Fitting a nanobody to the surface of excisionase

The site on excisionase posed a problem of mixed chemistry. Formed mostly of loops beside a short stretch of helix, it set aromatic and aliphatic side chains among acidic groups and exposed backbone. A binder to such a surface must cover nonpolar atoms without stripping water from polar groups that it cannot pair.

The target sequence was: MPQVKIKEIIYTPTGGTEEPTGGDYEHLMQRWQGLTLPTAKQFVKEMRENAEFEQYVFNPTHKLMFVDYEGFRKFWKWKQLNRYRAKKISLAEIESDKALAKRLGF

The binder was a nanobody (VHH), which began as: EVQLVESGGGVVQPGGSLRLSCAASGFTFSSYAMSWVRQAPGKGPEWVSSILIRVNVTLYADSVKGRFTISRDNSKNTLYLQMNSLRPEDTALYYCAKEQRRQGGLPYSSQGTLVTVSS

All structures and shifts in binding described here were predicted by computation, and none was measured. Residues are numbered sequentially along each chain, not by an antibody scheme. Each design was made from the best one so far, called the parent sequence, and compared with it.

The first design carried I53V and P107D, at two binder positions with no steady hold on the target. The pair was predicted to be affinity-neutral. Neither new residue found a lasting partner, which probably explains the tolerance, although binder Lys65 lost its contact with target Ile10. The starting sequence remained the parent.

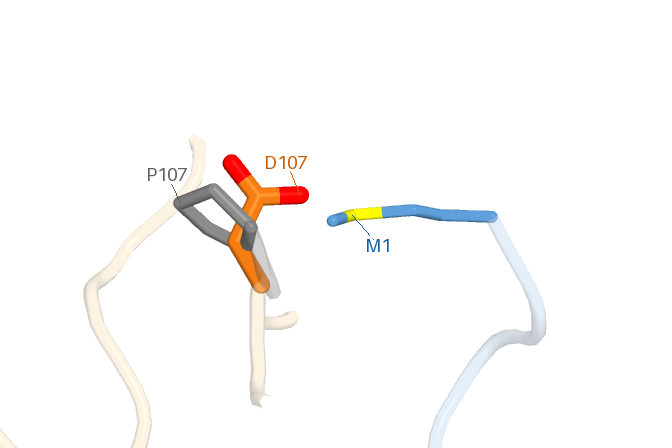
P107D is shown with target Met1, with the old side chain in gray, the new one in orange and the target in blue. Here and below, any dashes link polar atoms that lie close in one sampled model; the text follows the consensus of the predictions, so the two can differ.

The next design combined N56Y and L59Y. Binder Asn56 had touched target Thr12 and hydrogen-bonded to Thr14, while binder Leu59 lay against target Ile9 and Phe58. This binder was predicted to underperform the parent sequence and was set aside. It could not be placed reliably on the target; the two rings may have been too bulky, or the hydrogen bond may have been missed.

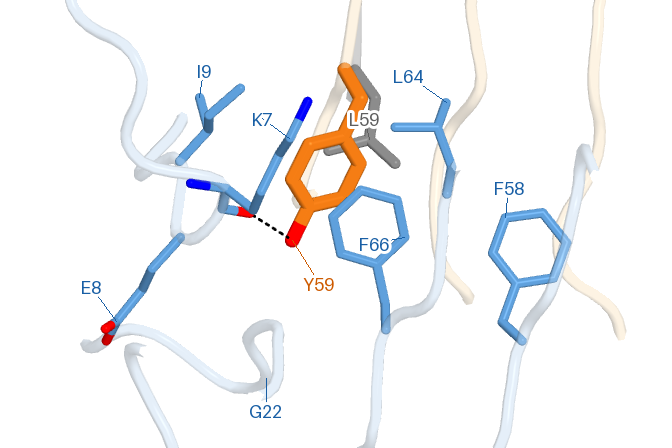
L59Y is shown with target Ile9, Phe58, Leu64 and Phe66.

R54K and L106Y replaced an arginine resting on target Tyr56 and a leucine resting on target Pro60. When they were introduced, the prediction was looser binding, and neither was kept. No dependable arrangement of the complex emerged, so the loss could not be traced to either contact.

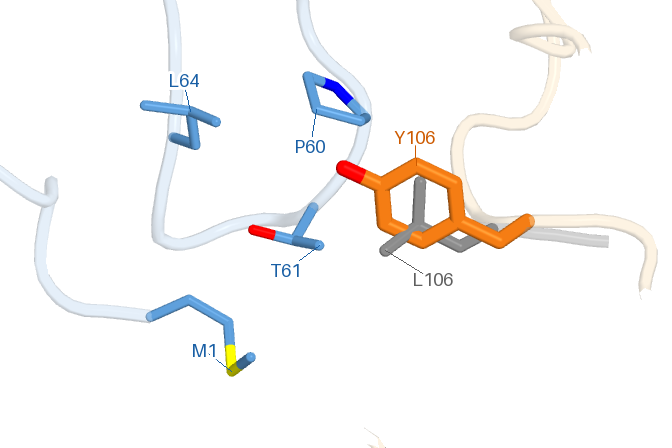
L106Y is shown with target Pro60, Thr61 and Leu64.

L52P and R101K altered a leucine that met target Phe58 and Phe66 and an arginine that met target Glu54. The computed effect was affinity-neutral, and the parent sequence stood. Binder Pro52 only grazed the two rings, while Lys101 kept the contact with target Glu54. Lysine preserved the positive charge, but the contacts did not explain why the thinner packing was tolerated.

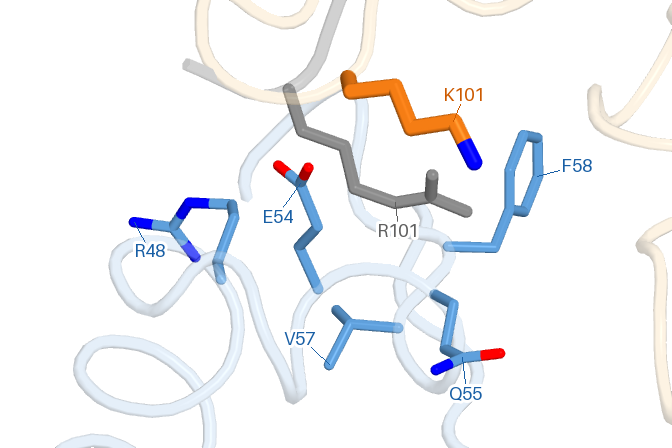
R101K is shown with target Arg48, Glu54 and Gln55.

Another design joined L52G, N56V and E99M. Binder Leu52 and Glu99 had both touched target Phe58, the leucine also reaching Phe66, and binder Asn56 had engaged target Thr12 and Thr14. The binder fell short of the parent sequence in predicted affinity and was dropped. Its position on the target was uncertain. Removing a nonpolar side chain and two polar groups at once could have cost both packing and hydrogen bonding.

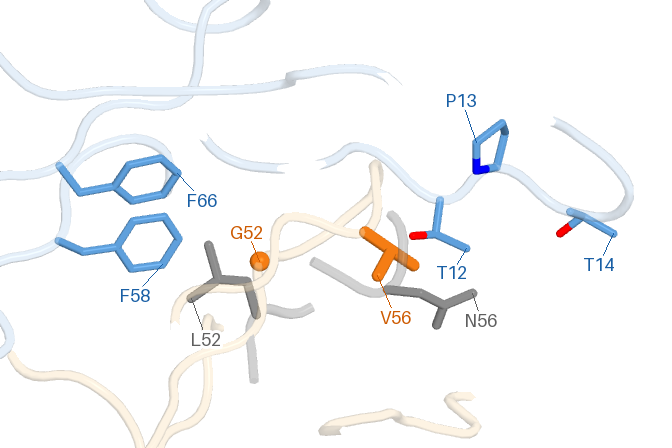
N56V and L52G are shown with target Thr12, Thr14, Phe58 and Phe66.

R54K then appeared with L59E and G104K. On the target, the arginine had contacted Tyr56, the leucine Ile9 and Phe58, and the glycine, faintly, Pro60. These changes gave far looser predicted binding and were discarded. No trustworthy complex was obtained, though a carboxylate in the nonpolar setting of binder Leu59 was a plausible liability.

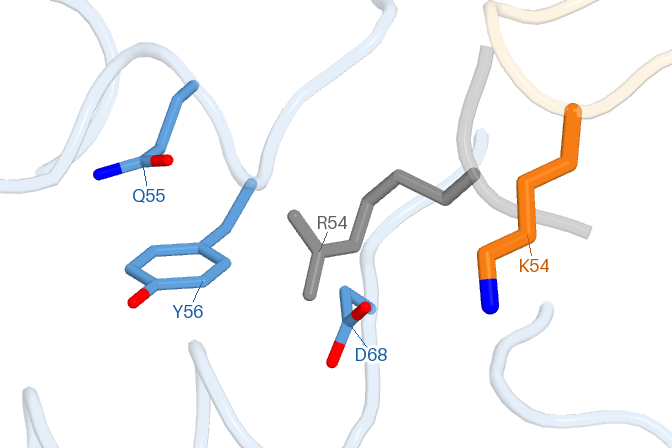
R54K is shown with target Gln55, Tyr56 and Asp68, with the variant superimposed on its parent's position.

V55I, tried alone, added one carbon to a valine that lay against target Thr21. It was scored as affinity-neutral in the prediction and was not adopted. Binder Ile55 made no steady contact, and binder Arg54 left target Tyr56, which suggested that neither original contact contributed much in this arrangement.

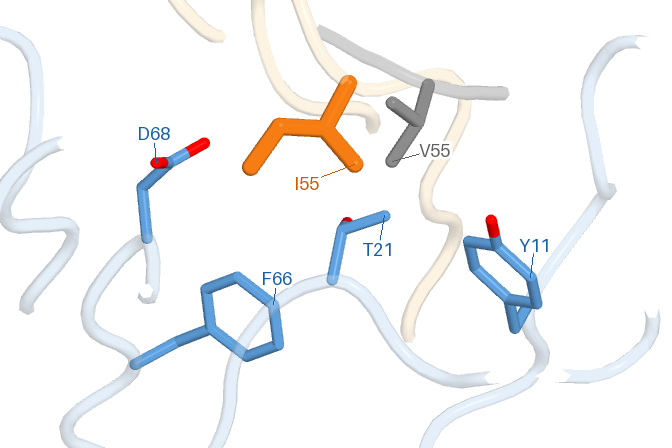
V55I is shown with target Tyr11, Thr21, Phe66 and Asp68.

S31K and E99D changed a serine with no steady partner and a glutamate lying against target Phe58. This binder was predicted to outbind the parent sequence and took its place. Binder Lys31 made no lasting contact, and Asp99 still met target Phe58, so the contacts left the gain unexplained. Added positive charge might have suited the acidic groups of the site, but neither change could be credited alone.

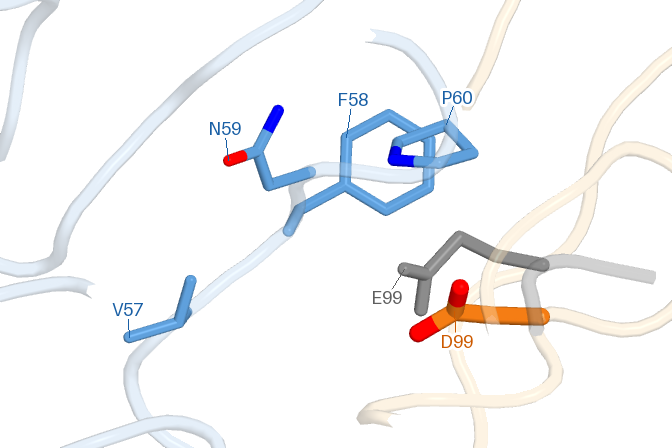
E99D is shown with target Val57, Phe58, Asn59 and Pro60.

From the new parent, V55P and D99E replaced the valine touching target Thr21 and the aspartate touching target Phe58. Modelled binding became far looser, and the design was rejected. The complex could not be modelled with confidence. Because the starting binder had accommodated Glu99, suspicion fell more on the proline, which restricts a loop and removes a backbone hydrogen-bond donor.

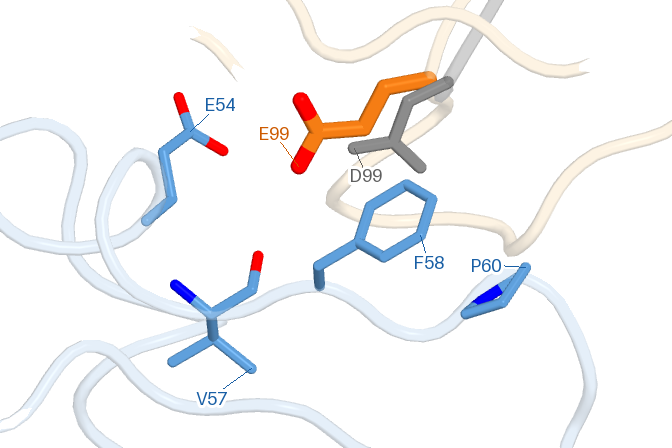
D99E is shown with target Glu54, Val57, Phe58 and Pro60.

S50E and I53L came next. Binder Ser50 had sat against target Phe58, whereas binder Ile53 only brushed target Gln55. The pair was predicted to be strongly affinity-reducing and was not kept. No clear binding geometry was found; a long, charged side chain may have fitted poorly where a small serine had adjoined an aromatic ring.

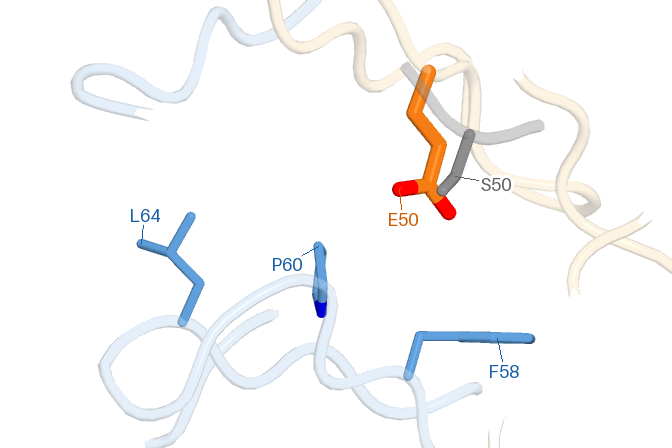
S50E is shown with target Phe58, Pro60 and Leu64.

L52F, V57W and R102Y introduced three aromatic residues. The leucine had touched target Phe58 and Phe66, the valine had touched target Tyr11 and Phe66, and the arginine had formed a salt bridge with target Glu54. The binder was expected to underperform the parent sequence by a wide margin and was abandoned. With no reliable placement to inspect, crowding near target Phe66 and loss of the ion pair were both possible causes.

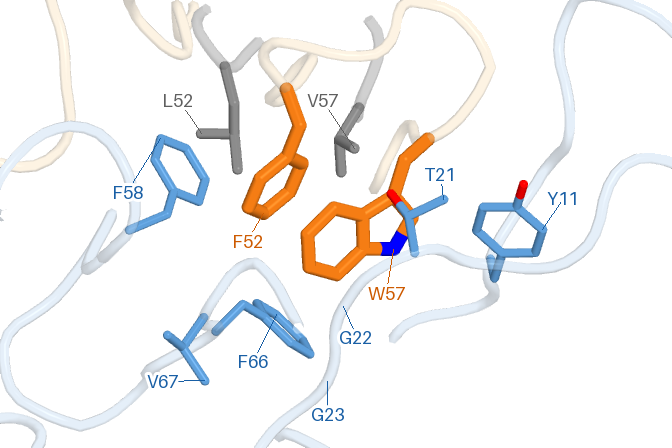
V57W and L52F are shown with target Tyr11, Thr21, Phe58 and Phe66.

A further design carried S35F, I53S and R101M. Binder Ser35 and Ile53 had lightly touched target Phe58 and Gln55, respectively. Binder Arg101 had lain against target Glu54 and made a backbone hydrogen bond to target Arg48. With these changes came far looser predicted binding, so the parent sequence stayed. The bound geometry was unresolved, but the bulk of phenylalanine or the lost positive charge could have contributed.

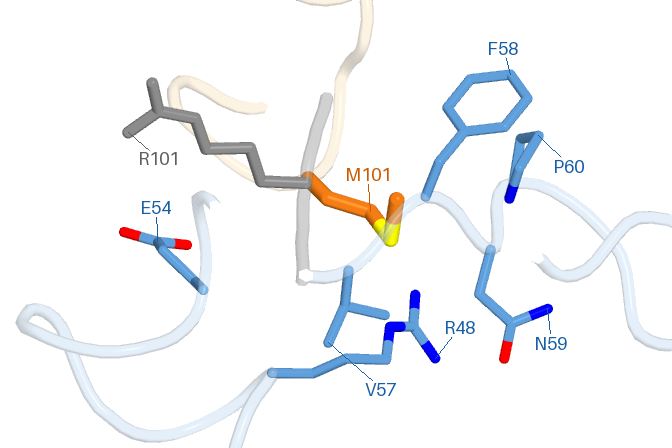
R101M is shown with target Arg48, Glu54 and Phe58, with the variant overlaid on its parent's position.

R102G, on its own, removed the side chain that formed the salt bridge with target Glu54. It was computed to be affinity-reducing and was not carried forward. Binder Gly102 scarcely reached target Arg48 and Glu54, and binder Arg101 lost its backbone hydrogen bond to Arg48. The arginine at position 102 therefore seemed to supply a useful ion pair and perhaps to steady its loop.

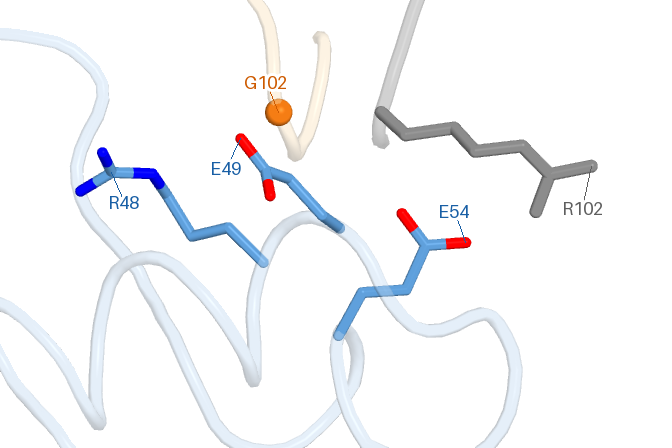
R102G is shown with target Arg48, Glu49 and Glu54.

S35M and T58Y enlarged two binder residues that, in this parent, only skimmed target Phe58 and Ile10, respectively. The binder trailed the parent sequence in predicted affinity and was set aside. Yet Met35 now lay against target Phe58 and Pro60, and binder Tyr58 touched target Thr12 and formed a backbone-to-backbone hydrogen bond with Ile10. Binder Arg102 also gained packing against target Glu54. These added contacts did not explain the result, and may have carried a cost in strain or desolvation.

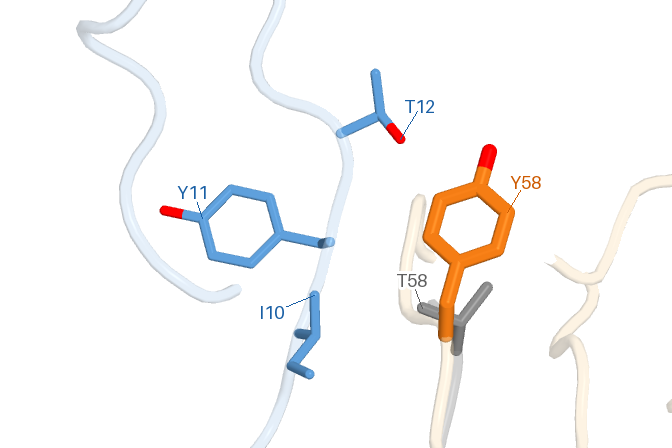
T58Y is shown with target Ile10, Tyr11 and Thr12.

R102W put tryptophan in place of the arginine paired with target Glu54. Its introduction led to far looser modelled binding, and the arginine was retained. No credible complex remained. Since both a tiny and a large neutral replacement had fared poorly, charge probably mattered here, with the rigid indole perhaps adding a steric penalty.

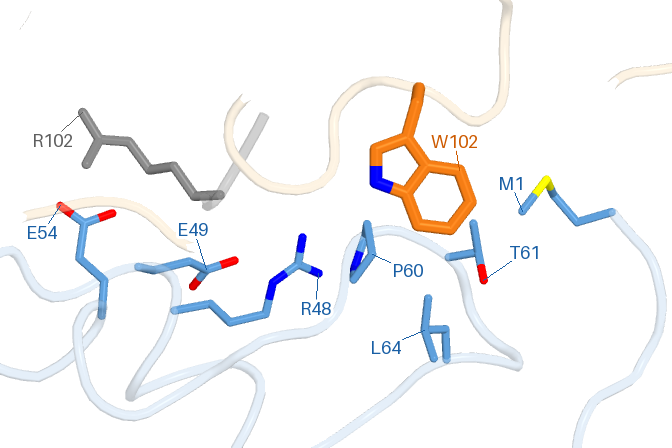
R102W is shown with target Arg48, Glu54 and Pro60, with the variant superimposed on its parent's position.

L52I, V55I and Q100R were then made together. The leucine had met target Phe58 and Phe66, the valine had met target Thr21, and the glutamine had no steady partner. The combination was predicted to be affinity-enhancing and became the parent sequence.

The nanobody shifted on the target. Its Ile52 reached target Pro60 as well as both rings, and its Arg100 grazed target Asn59 and His62. Binder Ile55 formed a backbone-to-backbone hydrogen bond with target Thr21 and nestled among Thr21, Gly22, Phe58, Phe66 and Asp68. Binder Ala33, Ser50 and Leu59 left target Phe58 as binder Arg54 moved onto it, while binder Ser50 and Trp47 gained target Pro60 and Thr61, respectively. The branched side chains may have fitted the aromatic patch better in this orientation, but V55I alone had been neutral, so any benefit from it apparently depended on its context.

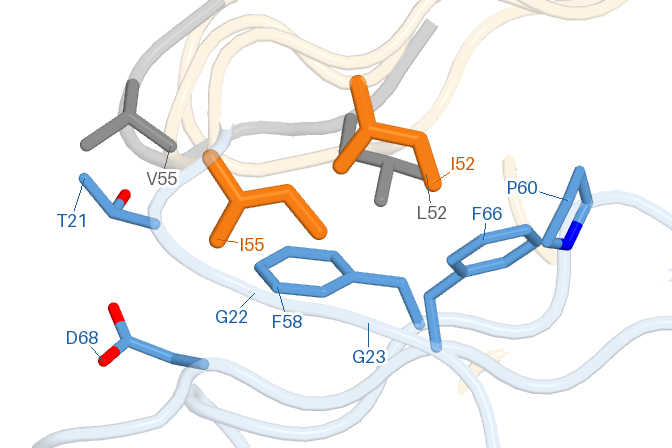
V55I and L52I are shown with target Thr21, Gly22, Phe58, Pro60, Phe66 and Asp68.

D99E was next made alone, lengthening an aspartate that now hydrogen-bonded to the backbone of target Asn59. The binder was predicted to outbind the parent sequence, and the change was kept. Glu99 preserved that bond and also lay against target Phe58 and Asn59, probably thanks to its extra methylene. This apparently outweighed two losses, the contact of binder Val57 with target Ile9 and the backbone hydrogen bond between binder Thr58 and target Ile10.

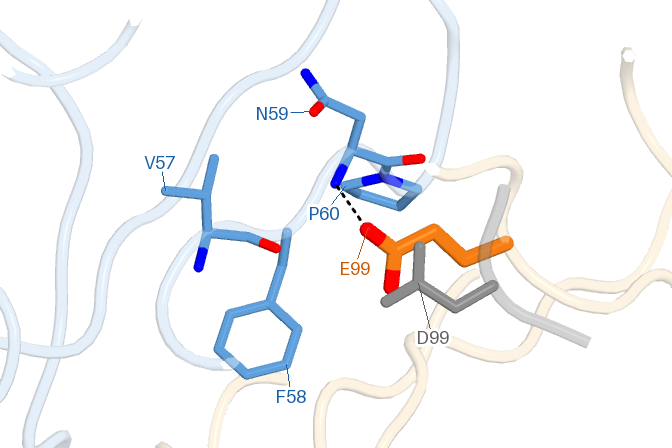
D99E is shown with target Val57, Phe58, Asn59 and Pro60.

S35Y, I55Q and E99M replaced a serine that brushed target Pro60, the isoleucine lodged among target Thr21, Phe58 and Phe66, and the glutamate that engaged target Phe58 and Asn59. Once they were introduced, predicted binding was far looser, and the parent sequence stood. The binder had no well-defined position. Crowding by tyrosine, a polar amide beside the rings and the loss of a hydrogen-bond acceptor were all possible causes.

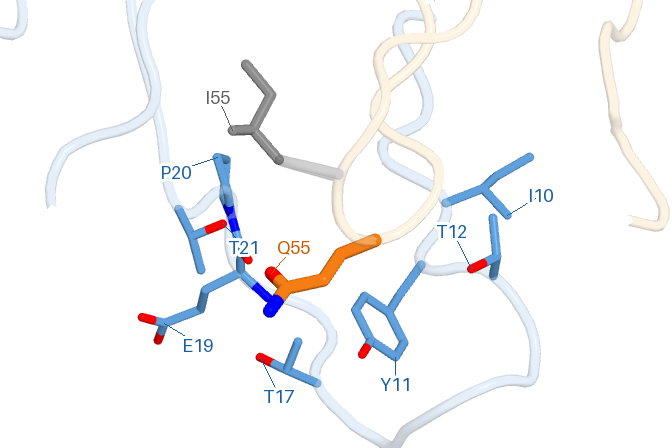
I55Q is shown with target Tyr11, Glu19, Pro20 and Thr21, with the variant overlaid on its parent's position.

The best design overall carried S31K, L52I, V55I and Q100R, with position 99 returned to glutamate. It was predicted to bind far better than the start, and its interface was modelled with confidence.

Its sequence was: EVQLVESGGGVVQPGGSLRLSCAASGFTFSKYAMSWVRQAPGKGPEWVSSIIIRINVTLYADSVKGRFTISRDNSKNTLYLQMNSLRPEDTALYYCAKERRRQGGLPYSSQGTLVTVSS

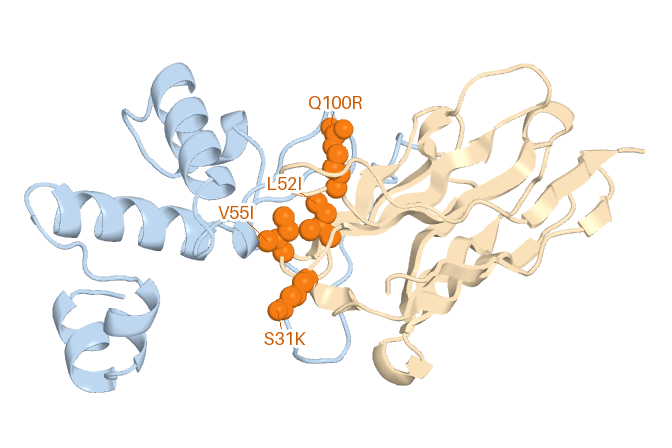
The whole final complex is shown with the target in pale blue, the binder in pale orange and the side chains that differ from the start as orange spheres.

The predictions favored a binder that covered target Phe58, Pro60 and Phe66 with moderately sized aliphatic side chains, namely Ile52, Ile55, Val57 and Leu59. The small binder residues Ala33 and Ser50 sat against target Pro60, and binder Trp47 against Thr61. Around this core, hydrogen bonds ran from the backbone of binder Arg54 and Ile55 to target Thr21, and from binder Asn56, Thr58 and Glu99 to the target backbone at Glu19, Ile9 and Asn59, respectively. Glutamate was preferred to aspartate at position 99 in the final orientation. Arginine was preferred at position 102 in the earlier one, although its salt bridge was not among the final contacts.

The predictions disfavored designs that put acidic residues at binder positions 50 or 59, bulky ones at 35, proline or glutamine at 55, or aromatic rings in place of the aliphatic core. Those changes were all tested alongside others, so they stand as cautions and not as isolated effects.